A helical minibinder against a lipoyl domain-containing protein

The starting design is a helical minibinder of 86 residues, modelled against a lipoyl domain-containing protein from Comamonadaceae. Every structure and outcome described here comes from computation, and none has been measured at the bench.

Target sequence: MRRELLVPKLGLTMAEGTLVEWMVKPGDAFRADQSIFVIESEKAATEIPAEADGTLLEITAELGATLAVGTVIGFWDDGAAGAGATAGAPSPPTSAQPPAPA

Starting design: SRELRIIRRALRDPRVARIVRFYERPYREGDSREELREILRLDRRYFERVLSRLGISYEEFLRAMARNPRYRAVFEEPYEIFLELQ

Folding the sequences together gives this model.
């Protein structure tokens, strides 16, 4: 399932944060609790962990941007729509030729 | 000394230097031990990760800063809080 990745509210008075680092890139798989990006508030630079296993699909905000809490900064796939899907989808096939006629 | 070498190596890294500046800033509101405890909680993973990439233990860095005459006014209380949280 495609889900939004948002600037989180890290404290009661936080209205905005600065996106300072990505720790994964589009196409990367990640595990629950794995750090995905870093938000800088007035007080601290904080790693933001993934809430579930998933894959980062795209990034929609620039590094260094100061963004309001709740701003969409990317999208990720949690795999929920494909529950029970097998891992390790095959690579595109290499051409295999049938035996040549004698 | 070992502690001085740790501090010099760590502060050369711009990410460490930036984190240290957060601790050096005066807080006009909520300048309490509880606010400092929250700051340590919020930055622990990132701070530790950046130091780890430099081969520096988080505890060792905090201890070195708390014992250094230049930085102890800023880091003595953070180090005490770190010890309480262990």
């Amino acid at each position: 399932m495609r889900r939004e990745l948002l600037v989180p509210k890290l404290g009661l008075t936080m209205a905005e944060g600065t996106l300072v680092e990505w720790m994964v890139k589009p196409g990367d798989a990640f595990r629950a609790d794995q750090s995905i990006f870093v938000i800088e508030s007035e007080k601290a630079a904080t790693e933001i962990p993934a809430e579930a296993d998933g894959t980062l699909l795209e990034i929609t905000a620039e590094l260094g941007a100061t963004l309001a809490v709740g701003t969409v900064i990317g999208f990720w796939d949690d795999g929920a729509a494909g529950a029970g899907a097998t891992a390790g989808a095959p690579s595109p096939p290499t051409s295999a030729q049938p035996p040549a006629p004698a | 000394s070992r502690e001085l070498r740790i501090i010099r190596r760590a502060l050369r890294d711009p990410r460490v230097a930036r984190i240290v500046r957060f601790y050096e800033r005066p807080y006009r509101e909520g300048d309490s031990r509880e606010e400092l405890r929250e700051i340590l909680r919020l930055d622990r993973r990132y701070f530790e990760r950046v130091l780890s990439r430099l081969g520096i233990s988080y505890e060792e860095f905090l201890r070195a800063m708390a014992r250094n005459p230049r930085y102890r006014a800023v880091f003595e209380e953070p180090y005490e809080i770190f010890l309480e949280l262990q």

The binder lays its second and third helices against an acidic stretch of target strands and loops. From helix 2, Arg15 pairs with target Glu21 and Arg18 with Glu40, while Phe22 rests against target Glu40, Glu42, Lys43 and Ala44. Along helix 3, Glu35 and Ile39 meet target Lys43, Leu42 makes a backbone hydrogen bond to Thr46, and Tyr46 lies over Val38, Ala45 and Glu47. Arg45, Arg49 and Arg53 of the same helix form salt bridges with target Asp33, Glu47 and Glu21, respectively. All substitutions are in the binder, and each mutant is built on and compared with the best design so far, the parent.

1. The first mutant combines L42Y and R45Y on helix 3. In the parent, Leu42 makes its backbone hydrogen bond to target Thr46, and Arg45 engages both the carboxylate and backbone of target Asp33 while leaning on Glu47. Scored against the parent, this mutant is predicted to bind far worse. It has no reliable placement on the target. Losing a positive charge and crowding the interface with aromatic rings are both plausible causes, and the parent stays.

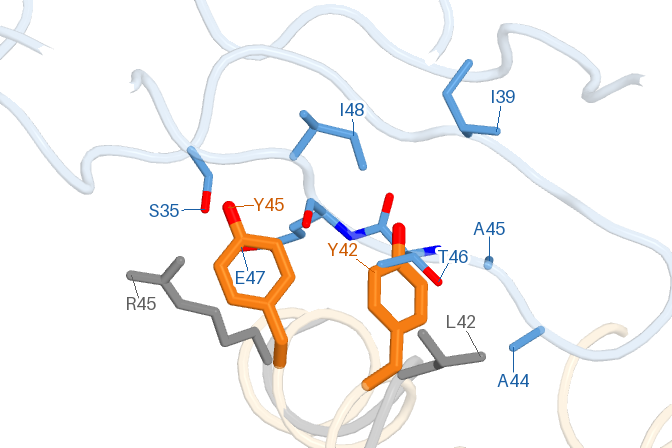
L42Y and R45Y, laid onto the parent's pose near target Ala44, Thr46 and Glu47, with old side chains in gray, new ones in orange and target residues in blue. The close-ups each come from a single predicted structure, whose polar contacts are dashed; only those that persist from model to model count as bonds in the text.

2. D43N exchanges a carboxylate for an amide on helix 3, where Asp43 only grazes target Ala44 and Ala45. The substitution renders the binder more potent in the prediction. Asn43 now sits against Ala44 and hydrogen bonds to the backbone of Ala45. Binder Leu42 also reaches Ala44, although Ile39 eases away from target Lys43 and Tyr46 loses a hydrogen bond to target Glu21. An amide can donate a hydrogen bond where a carboxylate cannot, and shedding negative charge probably helps beside this acidic surface. D43N is carried forward.

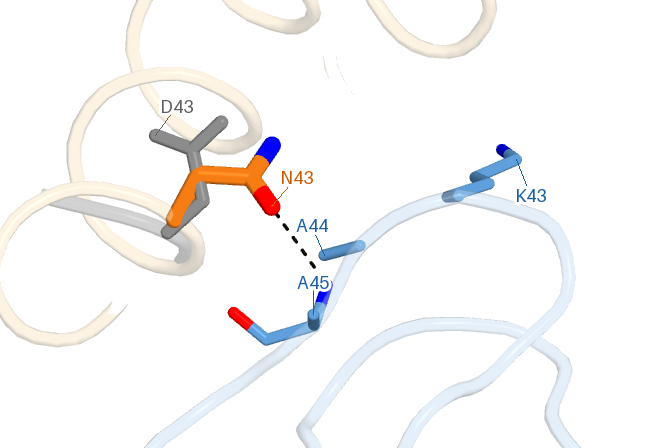
D43N beside target Lys43, Ala44 and Ala45.

3. Next come L42Q, R49Y and R53K. Leu42 touches target Ala44 and Thr46, Arg49 pairs with target Glu21 and Glu47 while lying against Met23, and Arg53 also pairs with Glu21. If tested, this mutant should come out far behind the parent. The model cannot settle on a bound arrangement. A nonpolar contact turns polar, one charge disappears and another changes shape, so the blame cannot be apportioned.

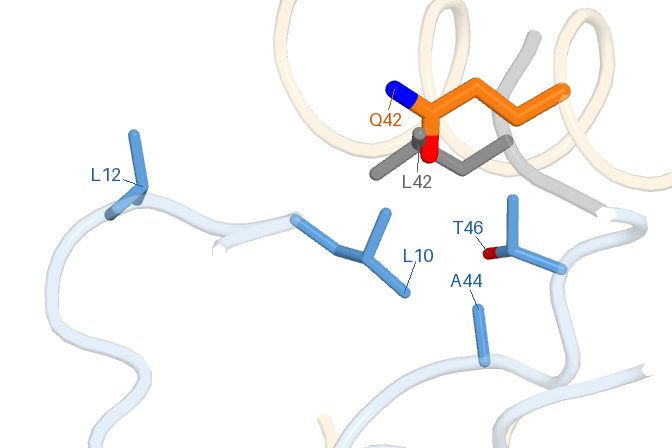
L42Q with target Leu10, Leu12, Ala44 and Thr46.

4. R49L alone replaces the arginine that spans target Glu21 and Glu47 and covers Met23. Set against the parent, its predicted binding is judged much worse, and no dependable complex emerges. Leucine might suit the methionine, but it is shorter and offers nothing to the carboxylates. This single substitution suggests that position 49 needs reach and positive charge as well as nonpolar surface.

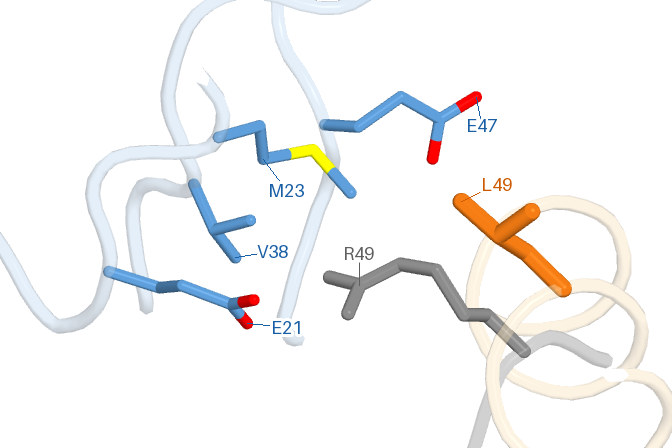
R49L with target Glu21, Met23, Val38 and Glu47.

5. R37A is paired with L42Q. Arg37, on helix 3, has no persistent contact with the target, whereas Leu42 lies against target Ala44 and bonds to Thr46 through the backbone. The pair renders the binder far less potent in the model, with no trustworthy docking. Glutamine could keep a backbone bond, so its polar side chain is the more natural suspect, but removing Arg37 also lowers the positive charge and may contribute.

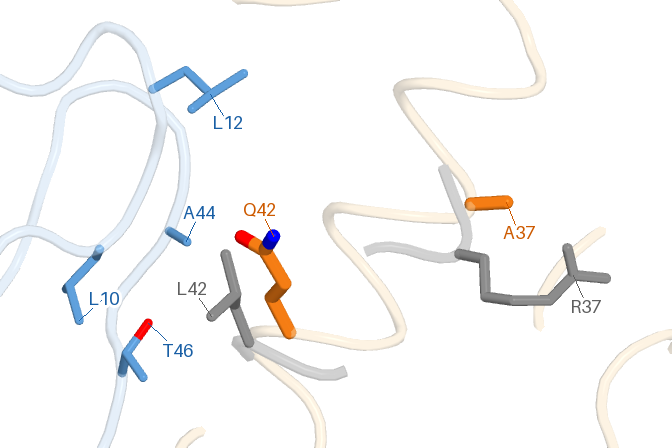
L42Q and R37A, with target Leu10, Leu12, Ala44 and Thr46.

6. R25D and R45V alter both contact helices. In this parent, Arg25 of helix 2 rests against target Lys43, and Arg45 holds target Asp33 and touches Glu47. In a test, the mutant would be expected to trail the parent by a wide margin. Its position on the target is unresolved. Valine cannot reproduce the polar bonds to Asp33, and the substitutions together make the binder more negative, which probably suits this surface poorly.

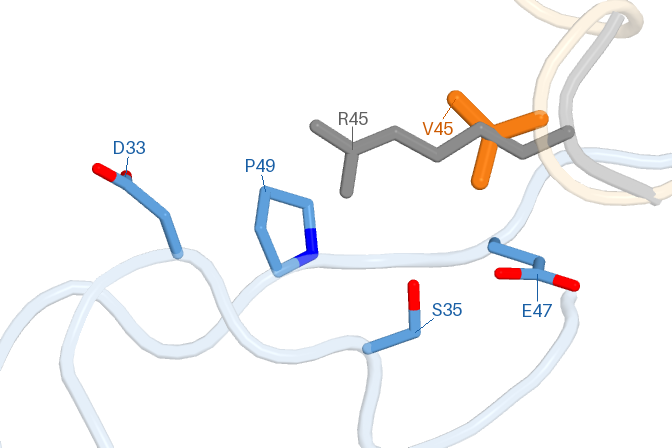
R45V with target Asp33, Ser35, Glu47 and Pro49.

7. This mutant carries R25Q, R45V and R49K, changing the arginines that meet target Lys43, Asp33 and Glu47, with Arg49 also reaching Glu21 and Met23. Its binding is predicted to be far worse than the parent's, and again there is no credible complex. A neutral residue at 25 and a retained charge at 49 do not rescue a design containing Val45. That points toward the importance of Arg45, although the other substitutions may do harm themselves.

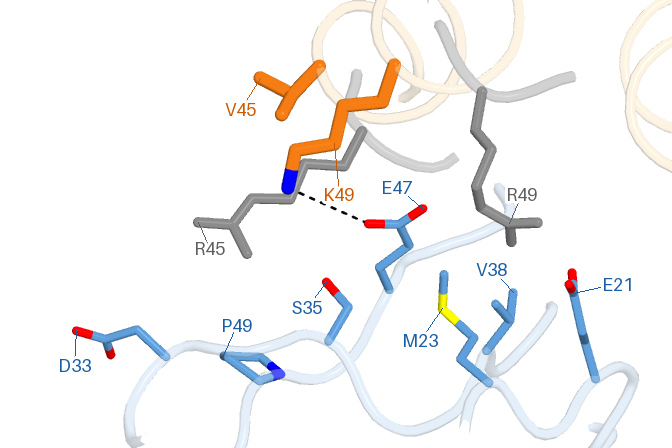
R49K and R45V with target Glu21, Met23, Asp33 and Glu47.

8. F22I and Y46W change the aromatic residues of the interface. Phe22 covers target Glu40 and the run from Glu42 to Ala45, and Tyr46 covers target Val38, Ala45 and Glu47. The substitutions render the binder much less potent by prediction, leaving no well-defined bound state. Isoleucine lacks the flat face of phenylalanine, and tryptophan may be too large for the tyrosine's place; either could spoil the fit.

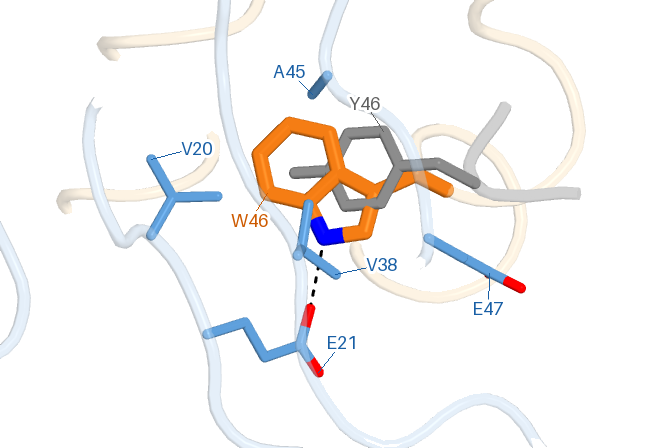
Y46W with target Val20, Glu21, Val38, Ala45 and Glu47.

9. I39P, R45Q and R53Y all fall on helix 3. Ile39 just brushes target Lys43, while Arg45 and Arg53 pair with target Asp33 and Glu21. Put to a test, this mutant should finish far behind the parent. The model finds no convincing way to seat it. Proline tends to disrupt a helix, and neither glutamine nor tyrosine can form a salt bridge, so several explanations remain open.

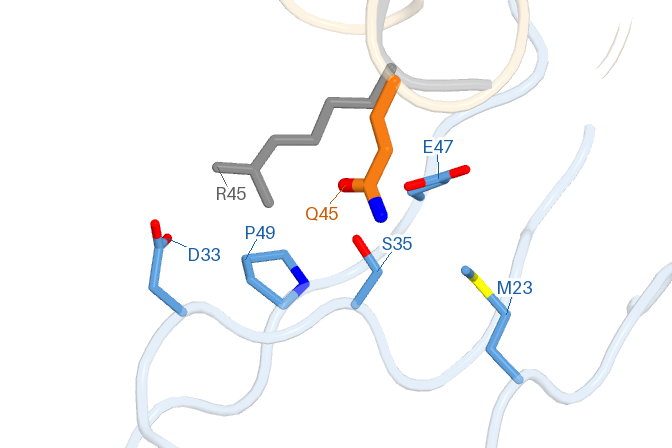
R45Q, laid onto the parent's pose near target Asp33, Ser35 and Glu47.

10. I39A trims that same isoleucine, with its light touch on target Lys43, to a methyl group. Compared with the parent, the mutant is judged far worse in predicted binding and has no reliable docking. So faint a contact hardly explains this, and alanine is comfortable in a helix. The bulk of Ile39 may instead support the binder's own structure beneath the interface.

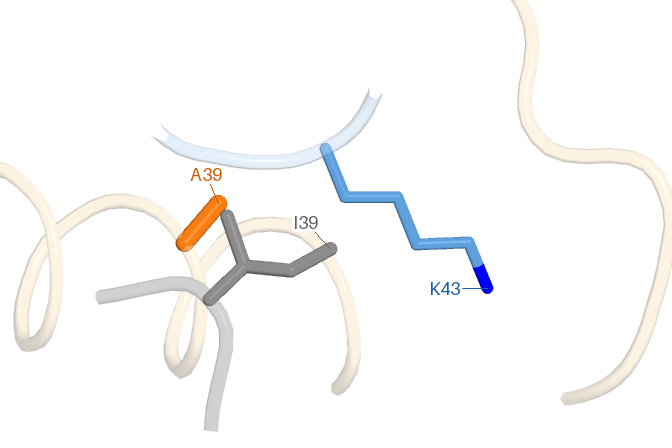
I39A beside target Lys43.

11. E29R reverses a charge on helix 2, at a residue with no lasting target contact. It renders the binder far less potent in the calculation, and the bound arrangement becomes uncertain. The contacts do not explain this. Repulsion from target Lys43 or from the binder's own arginines is conceivable, but in any case extra positive charge is not automatically favored.

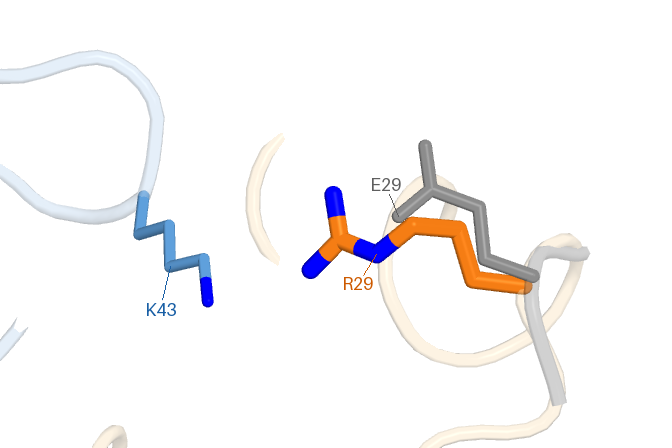
E29R, laid onto the parent's pose, with target Lys43.

12. Y46F and R49H remove the hydroxyl from the ring over target Val38, Ala45 and Glu47, and shorten the side chain that reaches target Glu21, Met23 and Glu47. If tested, the mutant is expected to fall well behind the parent. No secure placement is found. Histidine is short and mostly neutral, so it may fail for the same reason as leucine at 49; the cost of Y46F alone is unknown.

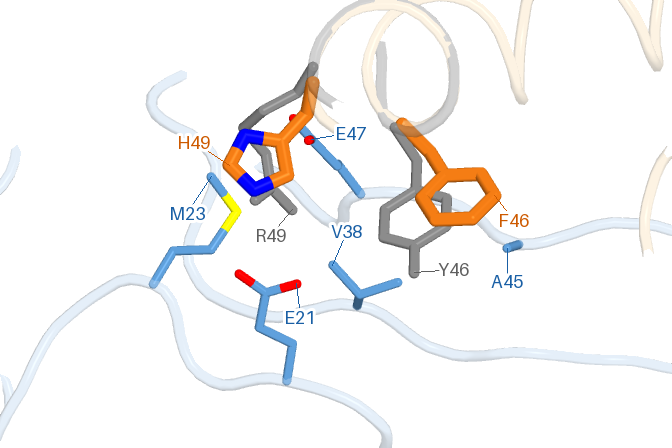
Y46F and R49H, laid onto the parent's pose near target Glu21, Met23, Val38 and Glu47.

13. D31V lies in a loop, V50L in helix 3 and Y58L in helix 4, and none of the original residues keeps contact with the target. Scored against the parent, this mutant is predicted to bind far better. The new side chains also make no steady target contact, but the interface shifts. Tyr46 regains its hydrogen bond to target Glu21 and touches Met23, and Arg49 lies more closely against Glu47 while giving up its salt bridge to Glu21. Arg25 leaves target Lys43. Repacking within the binder may present helix 3 more favorably, though no single substitution can take the credit. All three are carried forward.

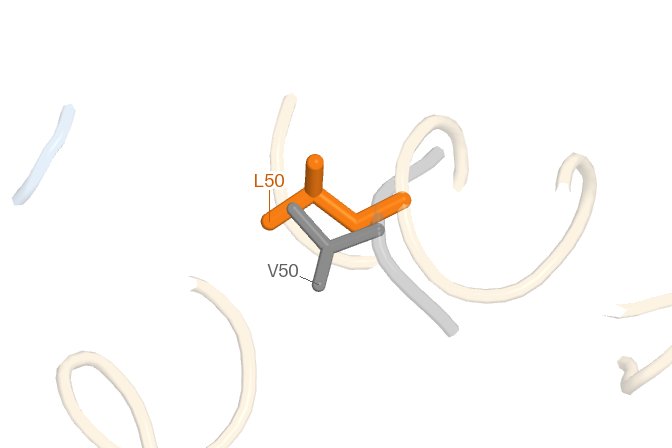
V50L, with no target residue close enough to be drawn.

14. L42A shortens the leucine that lies against target Ala44 and makes a backbone hydrogen bond to Thr46. It renders the binder less potent in the model. Ala42 keeps the backbone bond but loses the contact with Ala44, and binder Arg45 loses its salt bridge to target Asp33. Leucine's nonpolar bulk apparently helps seat this part of the helix, a reading compatible with the earlier tyrosine and glutamine mutants. The parent is retained.

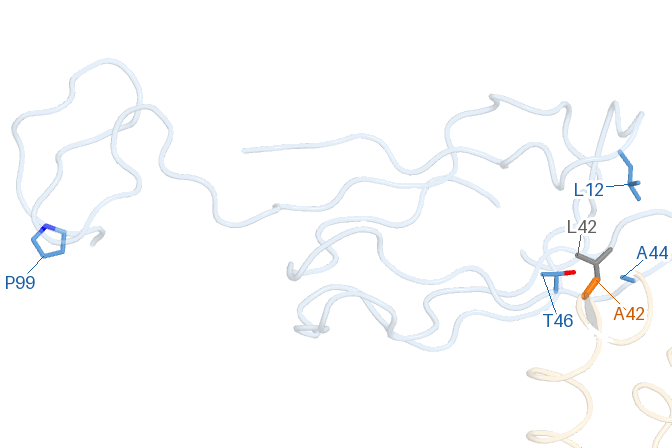
L42A with target Leu12, Ala44, Thr46 and Pro99.

15. E48A on helix 3 comes with L85E on helix 5; neither original residue has a steady target contact. If tested, this mutant should come out ahead of the parent. The replacements stay out of the interface too, while binder Ile39 settles back against target Lys43. Alanine favors a helix and removes a negative charge near the binding arginines, and glutamate may suit the end of the chain. These are untested explanations, and both substitutions are carried forward together.

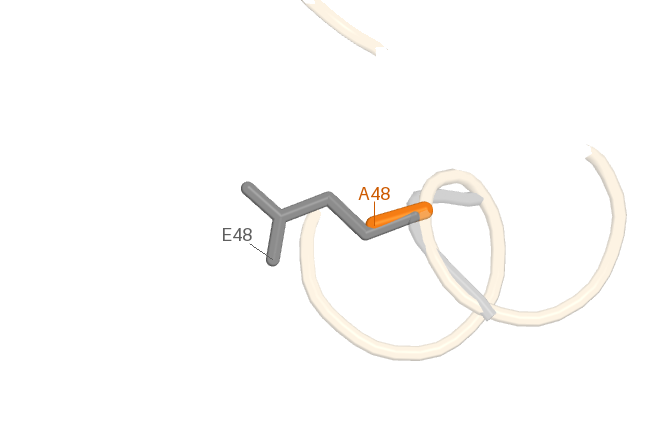
E48A, with no target residue near enough to show.

16. F47L and P78I change helices 3 and 5 at positions that do not regularly touch the target. Against the parent, the mutant's predicted binding is judged worse. Neither new residue makes a lasting target contact, and the salt bridge from binder Glu35 to target Lys43 disappears. An indirect effect through the binder's fold seems likely, and the pair is dropped.

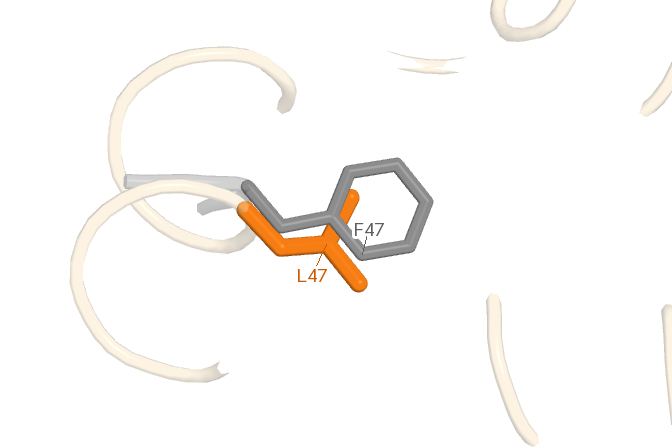
F47L, with no target residue within drawing distance.

17. E80R reverses a charge on helix 5, where Glu80 has no sustained target contact. It renders the binder neither appreciably more nor less potent in the prediction. Arg80 also stays clear of the target. The bridge from binder Glu35 to target Lys43 is lost here as well, which suggests that it is dispensable and does not by itself explain the previous result. The parent stays.

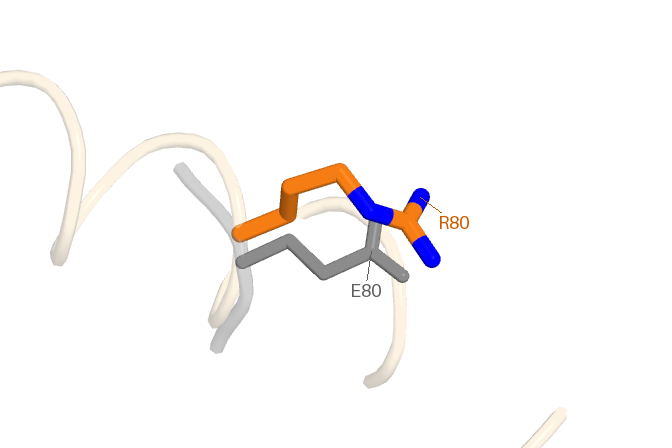
E80R, with no target residue close enough to appear.

18. P78I is now made alone, replacing the helix 5 proline that has no steady contact with the target. In a test it would be expected to come out behind the parent. Ile78 makes no steady contact either, so the interface offers no explanation; proline may help set the local backbone shape. This substitution could account for the decline in mutant 16, leaving the effect of F47L undetermined.

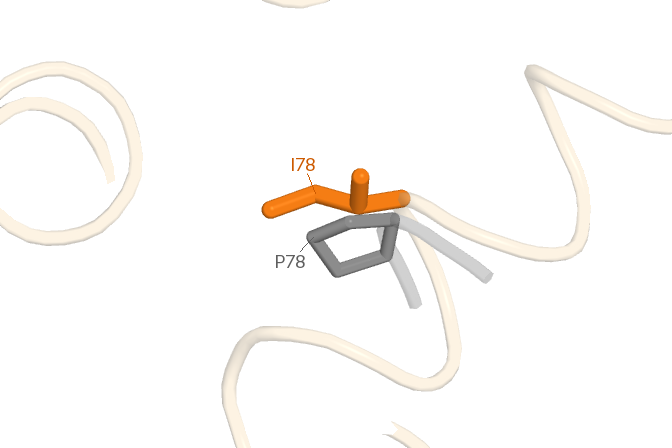
P78I, with no target residue near enough to be drawn.

The best design overall is mutant 15, which carries D31V, D43N, E48A, V50L, Y58L and L85E. It is predicted to bind far better than the starting design, and its interface is modelled with confidence.

Final design: SRELRIIRRALRDPRVARIVRFYERPYREGVSREELREILRLNRRYFARLLSRLGISLEEFLRAMARNPRYRAVFEEPYEIFLEEQ

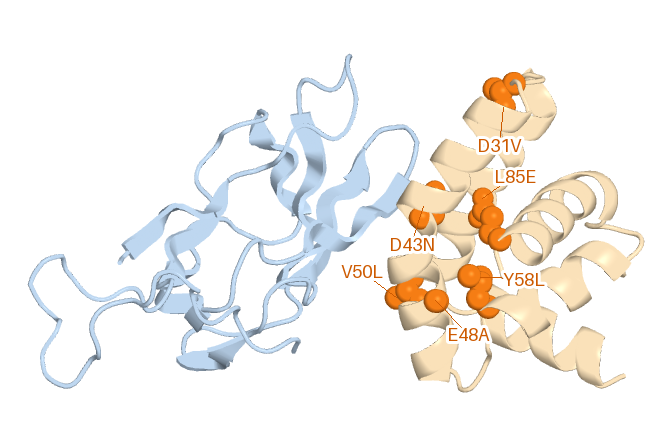
The whole final complex, with the target in pale blue, the binder in pale orange and the side chains that differ from the start as orange spheres.

For this target, the predictions favor long, positively charged side chains facing its carboxylates: binder Arg45 at target Asp33, Ser35 and Glu47, Arg49 at Glu47 and Met23, Arg53 at Glu21, and Arg18 at Glu40. The evidence is most direct for Arg49; Arg45 and Arg53 are changed only in combinations, and Arg18 is never varied. Among these charges, the models keep aromatic rings, with binder Phe22 over target Glu40, Glu42, Lys43 and Ala44, and Tyr46 over Met23, Val38, Ala45 and Glu47, its hydroxyl bonding to Glu21. They prefer bulky aliphatic residues at binder positions 39 and 42, beside target Lys43 and Ala44, and a neutral amide at position 43 that bonds to the backbone of target Lys43 and Ala45.

The predictions disfavor stripping the helix 3 arginines, shrinking Ile39 or Leu42, placing arginine at 29, and exchanging Pro78 for isoleucine. Of the retained substitutions only Asn43 steadily touches the target, so the favored approach is to preserve this contact face and refine the structure that supports it.